# Nanobody substitutions against a Parcubacteria response regulator

The target was a response regulator from the Parcubacteria group, possibly a single domain of it.

Target sequence: MNTKVKILIIEDDKDQIFMYRFKFEKEGFAFFSARTGAEGIKTAKTEKPDLILLDLILINESGVDILEKLKADEAVKNIPVIILTNLAKKELKARAQELGIVDFIIKTQILPAELVARVKKALKI

Starting nanobody, numbered sequentially: QVQLVETGGGLVQAGGSLRLSCAASGNISSIHVMGWFRQAPGKQRELVAAIYRDGEAPYADSVKGRFTISRDNTKGSVYLQMNSLKPEDTAVYYCAASPSDYFSARFYYWGRGTQVTVSS

The predicted pose of the binder on its target:
């Protein structure tokens, strides 16, 4: 079995999804996207990604609430989650860390190669 | 501060070609990503193609194989060669640029747009 490593992004901005997909697919990842929390949880269950990138700021919903649902669901709770967001509030970072995320990344402070490296580190590859 | 001016729009028959040009002026050395967006009447604006300073260029699926983006970093120009045009490509095309070196940079500078009309 020779399958690509699967990444799921939960992000509501279609232009950002477009740019992330380009970079991750160029690096050999299979890339899935969801623009809502409900779509993200469903995709996590069906595609069983090796890692989830989650934005804390989503239209009409809280990324922390989505993270709570992911960590409470027996089917997907063990999938590593990296927060990838522009929201830098210490309270939200602390809460995400309590929920067991593996990294917290501010979008405007990371270069493309560094993001890919952080994902590989989280996956031990 | 950067200003962007598009040229090359017009009317063309289906199957034809057009080349769009975008000239940047101002602090062009700070531009990281340049791109072309389009907006058809009643539709959301969509990213058609983008190009990084190093020449890497993602394309929307709807234009892959037909459109080619290129840039001249010295002049601050970006170009869109549009071949095998379809009526569905009819839209106002906007040049856009971002000065950010970061992965999630948003496009902050926008041109006024140039109309492309593809007749059947």
């Amino acid at each position: 079995m020779n399958t690509k490593v699967k990444i799921l992004i939960i992000e509501d901005d279609k232009d950002q999804i477009f740019m992330y997909r380009f970079k991750f697919e160029k690096e050999g990842f299979a890339f899935f996207s969801a623009r809502t929390g409900a779509e993200g949880i469903k995709t996590a269950k069906t595609e069983k990604p090796d890692l989830i990138l989650l934005d804390l700021i989503l239209i009409n919903e809280s990324g922390v609430d989505i993270l709570e649902k992911l960590k409470a669901d027996e089917a997907v709770k063990n999938i590593p989650v990296i927060i990838l967001t522009n929201l830098a509030k210490k309270e939200l970072k602390a809460r995400a860390q309590e929920l067991g995320i593996v990294d917290f990344i501010i979008k405007t402070q990371i270069l493309p190669a560094e993001l890919v490296a952080r994902v590989k580190k989280a996956l031990k590859i | 501060q950067v200003q962007l001016v598009e040229t090359g729009g017009g009317l063309v028959q289906a199957g034809g070609s057009l080349r769009l040009s975008c000239a940047a002026s101002g602090n062009i050395s700070s531009i990281h990503v340049m791109g072309w967006f389009r907006q058809a009447p009643g539709k959301q604006r969509e990213l058609v193609a983008a190009i990084y300073r190093d020449g890497e260029a993602p394309y929307a699926d709807s234009v892959k194989g037909r459109f080619t983006i290129s840039r001249d970093n010295t002049k601050g120009s970006v170009y869109l060669q549009m071949n095998s045009l379809k009526p569905e490509d009819t839209a106002v095309y906007y040049c856009a640029a971002s000065p950010s070196d970061y992965f999630s940079a948003r496009f902050y500078y926008w041109g006024r747009g140039t109309q492309v009309t593809v007749s059947s």

All structures here were predicted, and every statement about binding rests on computed assessments of their interfaces, not on measurement.

## The binder's loops around target Met19

Step 1 made the substitution Ala50Glu in the binder's CDR2, where alanine had rested against target Met19. The variant ranked far lower than the starting design, which remained the parent, the design used for further substitutions. No reliable binding arrangement emerged, probably because a long, charged side chain fitted poorly beside the nonpolar methionine.

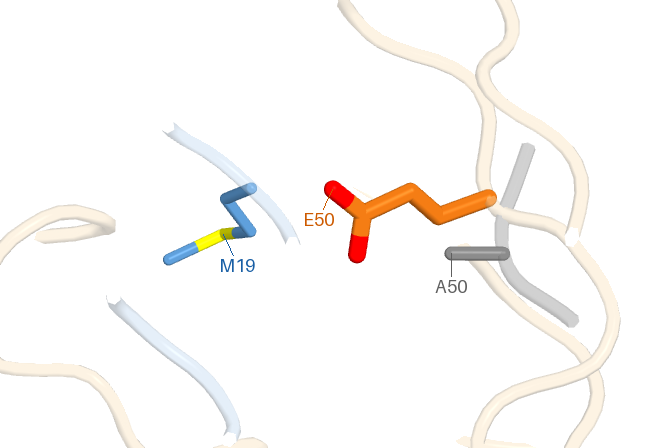
Ala50Glu near target Met19, with the old side chain gray, the new one orange and target residues blue. Only one of the repeated predictions is pictured each time, with dashes for its possible hydrogen bonds; a bond that most other predictions lack is treated as absent in the text.

Step 2, Tyr52Leu, replaced a CDR2 ring that had lain against target Met19, Phe22 and Lys23. The modelled interaction got much stronger, and this became the parent. Leucine only grazed Met19, while binder Phe103 gained contact with that methionine and left target Leu115. The smaller side chain may have let CDR3 settle more closely against the helix.

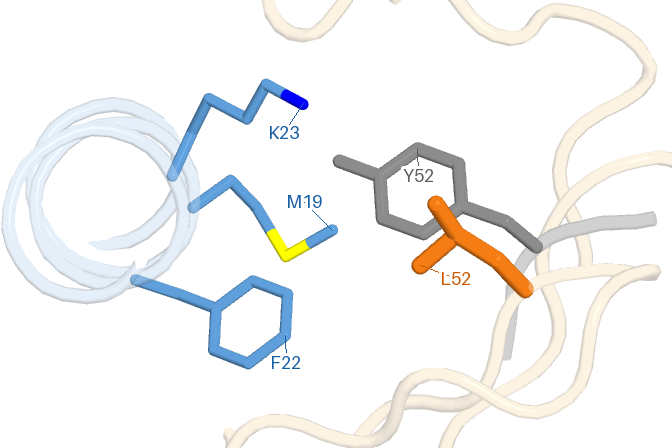
Tyr52Leu with target Met19, Phe22 and Lys23.

In step 3, Phe103Trp enlarged the CDR3 residue touching target Met19, Tyr20 and Pro112. The modelled interface deteriorated, so the parent was kept. Tryptophan retained those partners and added target Lys23, but binder Glu56 lost target Lys26, and binder Ser104 lost its hydrogen bond to the backbone of target Lys107. The larger ring may have nudged its neighbours out of place.

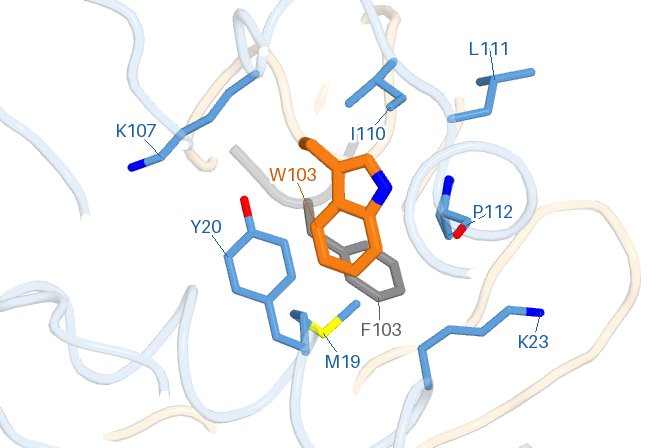
Phe103Trp with target residues including Met19, Tyr20, Lys23 and Pro112.

Step 4 introduced Pro58Lys in CDR2, where proline had met target Phe18, Met19 and Phe22. It ranked far lower and was dropped. The complex could not be placed with confidence, suggesting that this hydrophobic patch did not accommodate a long, charged side chain.

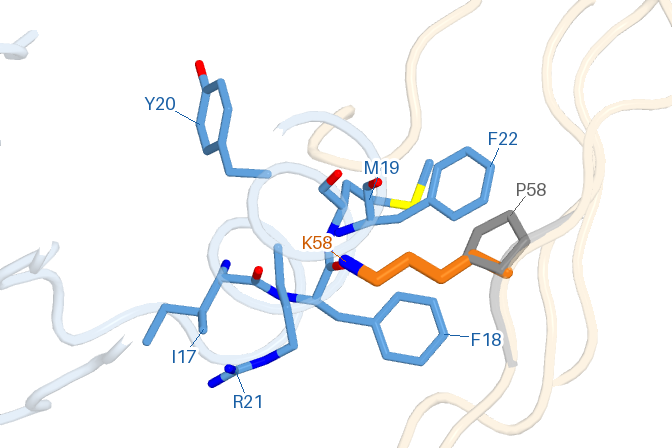
Pro58Lys laid onto the parent's pose, with target residues including Phe18, Met19 and Phe22.

## CDR3 and the target's loop

Step 5, Tyr102His, altered a binder residue lying along target Thr108, Gln109, Ile110 and Leu111. The ranking was essentially unchanged, and tyrosine stayed. Histidine gave up Gln109 but hydrogen-bonded to the Thr108 backbone, while binder Ser104 lost its bond to target Lys107. These gains and losses may have cancelled.

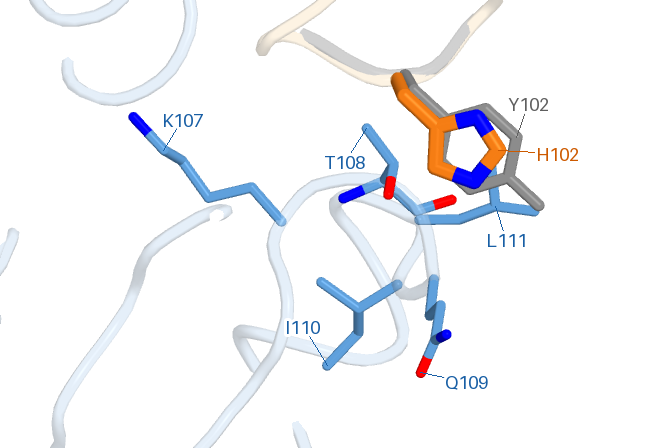
Tyr102His beside the target loop from Lys107 to Leu111.

Step 6 combined Leu52Ile and Tyr102Asp, replacing the leucine that brushed target Met19 and the tyrosine along the target loop. The modelled interaction got much weaker, and neither was kept. Isoleucine made no lasting contact, and aspartate only skimmed the loop and target Tyr20. Binder Ser104 again lost its hydrogen bond, although binder Arg106 gained a salt bridge to target Asp13. A short, charged residue plausibly covered the loop poorly, but the two effects could not be separated.

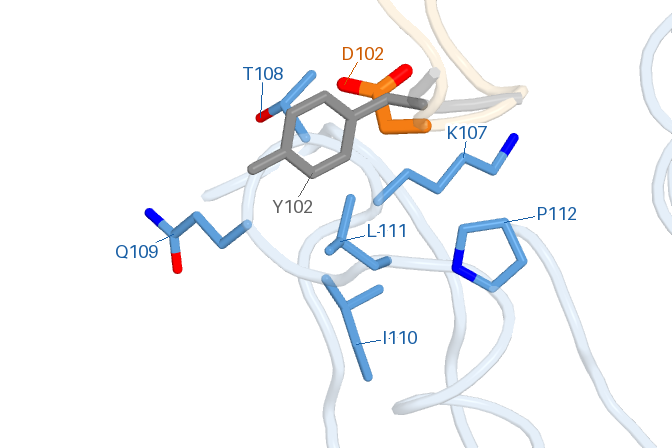
Tyr102Asp beside target Lys107 through Pro112.

Step 7 made Ala105Gln at a CDR3 position with no consistent target contact. The variant ranked higher and became the parent. Glutamine also stayed clear of the target, while the binder's framework residue Gln44 gained a hydrogen bond to target Lys14. The contacts offered no direct explanation for this effect.

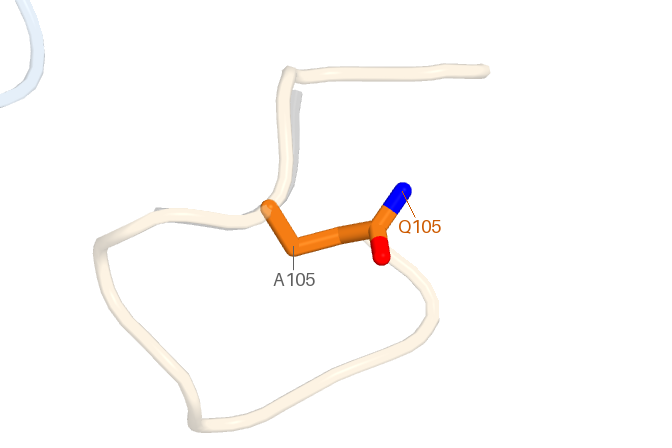
Ala105Gln, with no target residue near enough to be drawn.

In step 8, Phe103Gln exchanged the binder ring touching target Met19, Tyr20 and Pro112 for an amide. The modelled interface deteriorated sharply, and the parent stood. The new glutamine touched only target Thr108. Binder Gln105 reached target Met19, but binder Gln44 lost its bond to target Lys14 and binder Tyr102 lost target Ile110. A flexible, polar side chain apparently could not stand in for the ring at this largely nonpolar site.

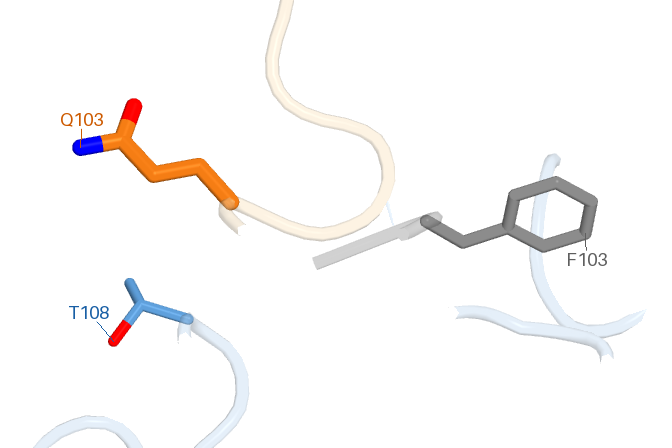
Phe103Gln with target Thr108, the old binder laid onto the new pose.

## Binder position 58 and the CDR3 contact surface

Step 9 paired Pro58Gly with Asp101Pro. The proline had contacted target Phe18, Met19 and Phe22, and the CDR3 aspartate had lightly touched target Leu111 and Pro112. The modelled interaction got stronger, and both were carried forward. Gly58 only brushed the phenylalanines, while Pro101 sat against Leu111. Binder Leu52 reached target Phe22, binder Phe103 reached target Lys23, and binder Lys64 formed a salt bridge with target Glu25, though the Ser104 hydrogen bond disappeared. Glycine may have let CDR2 shift, and proline may have suited the nonpolar leucine, but neither was tested alone.

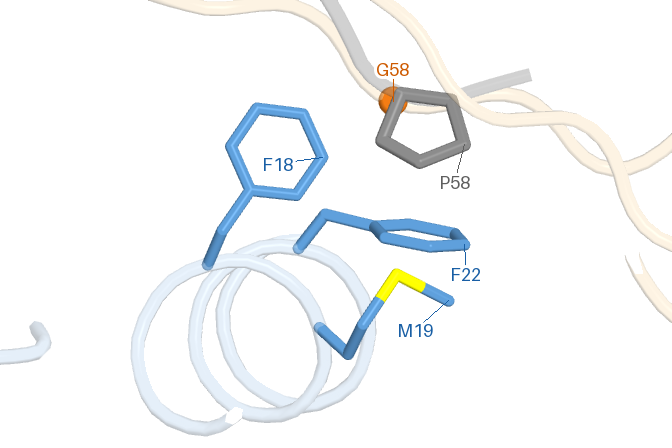
Pro58Gly with target Phe18, Met19 and Phe22.

Step 10, Phe103Asn, replaced the binder ring now nestled among target Met19, Tyr20, Lys23 and Pro112. This ranked far below the parent and was discarded. Asparagine retained only Tyr20, and a new salt bridge from binder Arg45 to target Asp15 did not compensate. As with glutamine, lost hydrophobic contact was the likely cause.

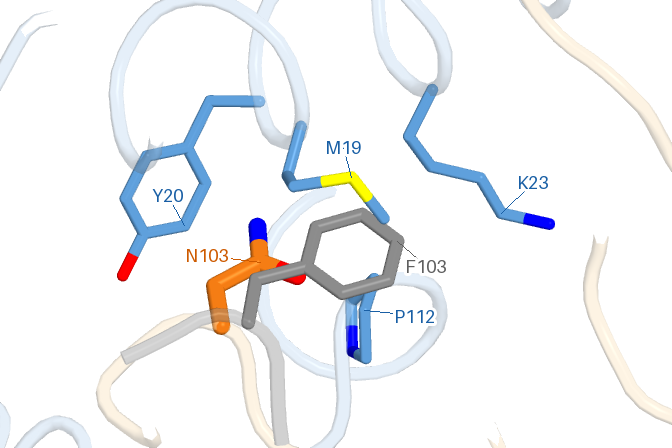
Phe103Asn with target Met19, Tyr20, Lys23 and Pro112.

Step 11 added a methyl group through Ser104Thr, where the binder's serine had leaned on target Lys107. The modelled interaction got weaker, so serine stayed. Threonine kept Lys107, added target Thr108 and hydrogen-bonded to target Asn86. Those added contacts did not explain the decline, though branching may have strained the binder's loop.

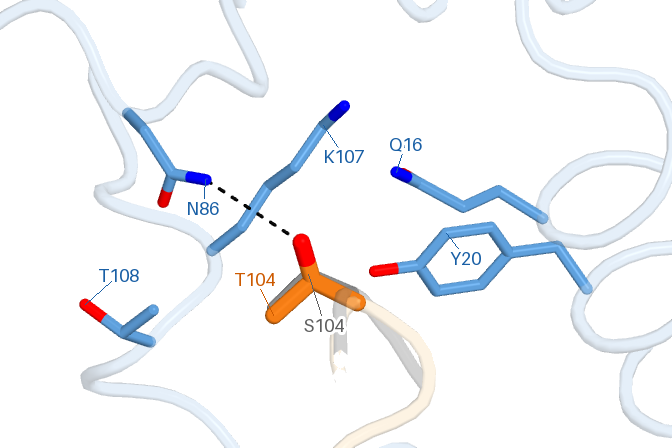
Ser104Thr with target residues including Asn86, Lys107 and Thr108.

## CDR2 near target Phe18 and Phe22

Step 12, Tyr59Phe, removed the hydroxyl from a CDR2 residue in faint contact with target Phe18. The modelled interface held steady, and the parent was retained. Phenylalanine grazed target Phe18 and Arg21, so the hydroxyl seemed to contribute little.

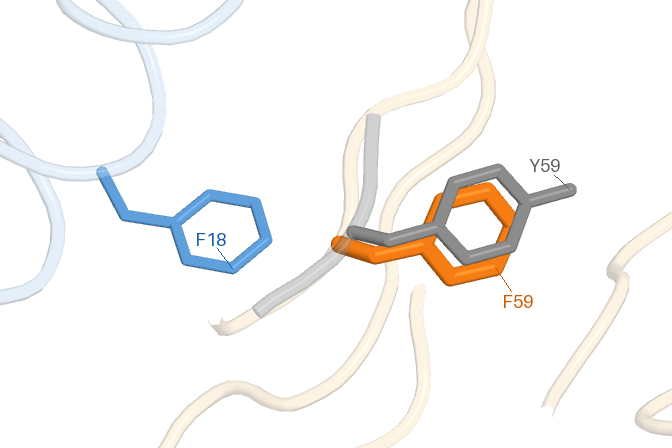
Tyr59Phe near target Phe18.

Step 13 combined Glu56Ile with Phe103Asn. The binder's glutamate had touched target Phe22 and Lys26 and formed a salt bridge with Lys23, while its phenylalanine had met target Met19, Tyr20, Lys23 and Pro112. The pair ranked far lower and was dropped, with no dependable arrangement predicted. Losing the salt bridge may have contributed, but Phe103Asn alone had already caused a large fall.

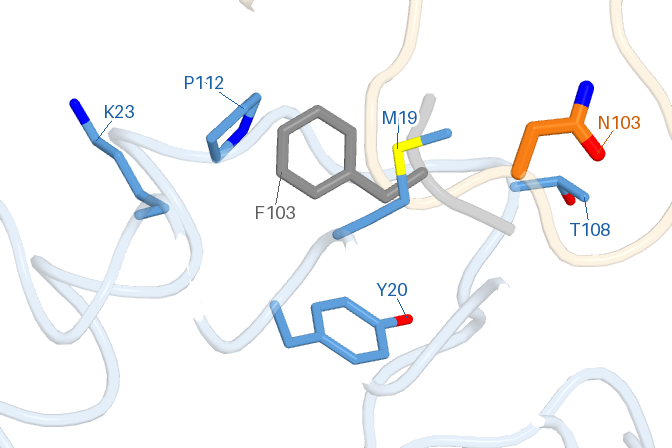
Phe103Asn with target residues including Met19, Tyr20, Lys23 and Pro112.

In step 14, Tyr59Leu removed the binder ring that skimmed target Phe18. The ranking hardly moved, leaving the parent in place. Leucine made the same faint contact, consistent with a tolerant position at the rim.

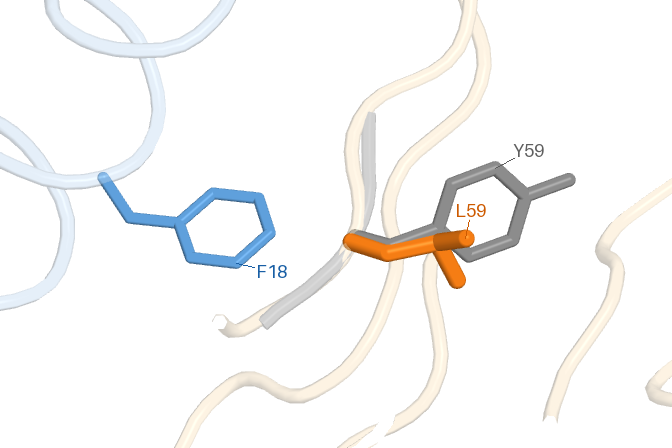
Tyr59Leu near target Phe18.

Step 15 made Glu56Asp and Gly58Pro, changing the glutamate that met target Phe22, Lys23 and Lys26 and the glycine that brushed target Phe18 and Phe22. The modelled interface deteriorated, and neither was adopted. Aspartate formed its salt bridge with Lys26 instead of Lys23, and proline pressed against both phenylalanines. The contacts that binder Leu52, Lys64 and Phe103 had gained in step 9 vanished. This hinted that glycine had enabled them, although the shorter acid could also have been responsible.

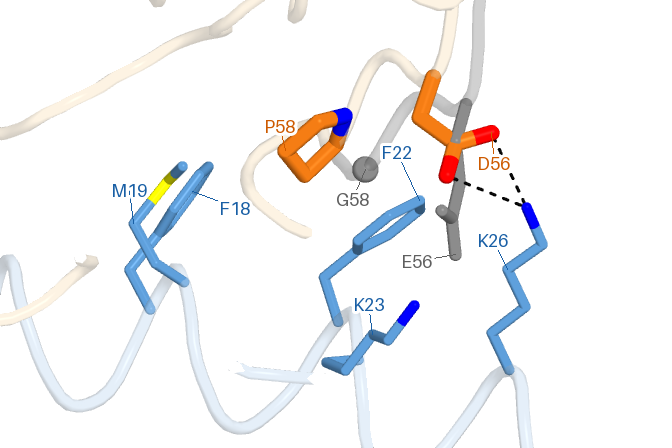
Glu56Asp and Gly58Pro with target Phe18, Met19, Phe22, Lys23 and Lys26.

## CDR3 near target Thr108 and Leu111

Step 16, Tyr102Leu, replaced the binder ring spanning target Thr108 through Leu111. The modelled interaction was about as strong as before, and tyrosine was kept. Leucine held only Thr108 and Leu111, while binder Ser104 regained its bond to the target Lys107 backbone. An aromatic ring appeared unnecessary here.

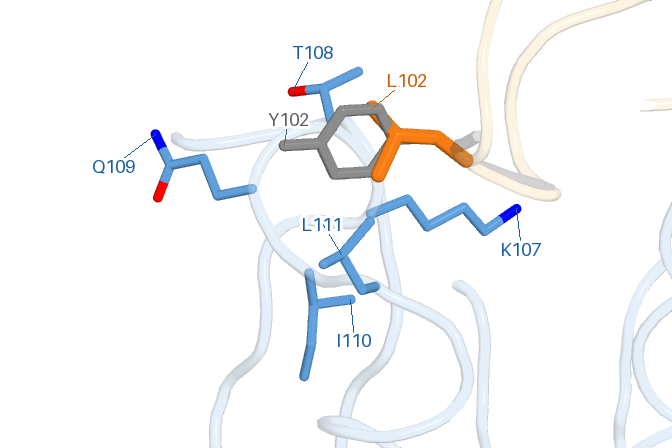
Tyr102Leu beside the target loop from Lys107 to Leu111.

## The interface as a whole

The best design came from step 9 and carried Tyr52Leu, Pro58Gly, Asp101Pro and Ala105Gln. It ranked far higher than the start, with a confidently predicted interface.

Final sequence: QVQLVETGGGLVQAGGSLRLSCAASGNISSIHVMGWFRQAPGKQRELVAAILRDGEAGYADSVKGRFTISRDNTKGSVYLQMNSLKPEDTAVYYCAASPSPYFSQRFYYWGRGTQVTVSS

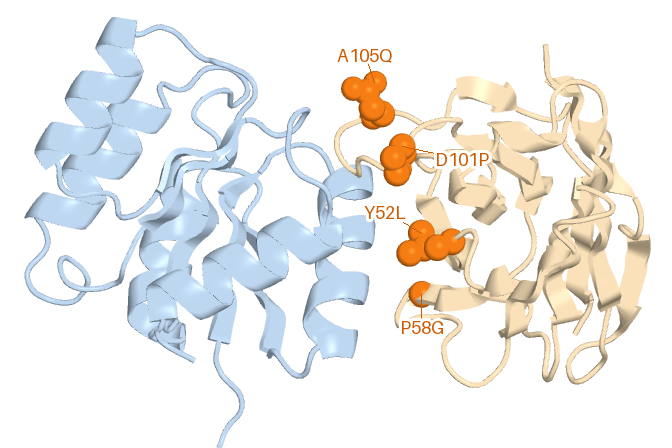
The final complex, with the target pale blue, the binder pale orange and side chains differing from the start as orange spheres.

The predictions favored hydrophobic side chains of the right size against the target's helical face. Binder position 103 was the clearest case: phenylalanine bridged target Met19, Tyr20, Lys23 and Pro112, whereas tryptophan ranked lower and polar amides far lower. Near target Met19 and Phe22, they favored alanine at binder position 50 and leucine over tyrosine at 52. Glycine at 58 and proline at 101 were favored as a pair, and glutamine at 105 for unclear reasons.

Around this core, binder Glu56 and Lys64 paired with target Lys23 and Glu25. Framework residues Phe37, Gln44, Arg45 and Leu47 met target Lys14, Asp15 and Phe18, though they were never varied. Along the target loop, the predictions accepted tyrosine, histidine or leucine at binder position 102 and preferred serine to threonine at 104, while position 59 was permissive. They argued against long, charged residues at 50 or 58, and against assuming that extra contacts meant a better interface.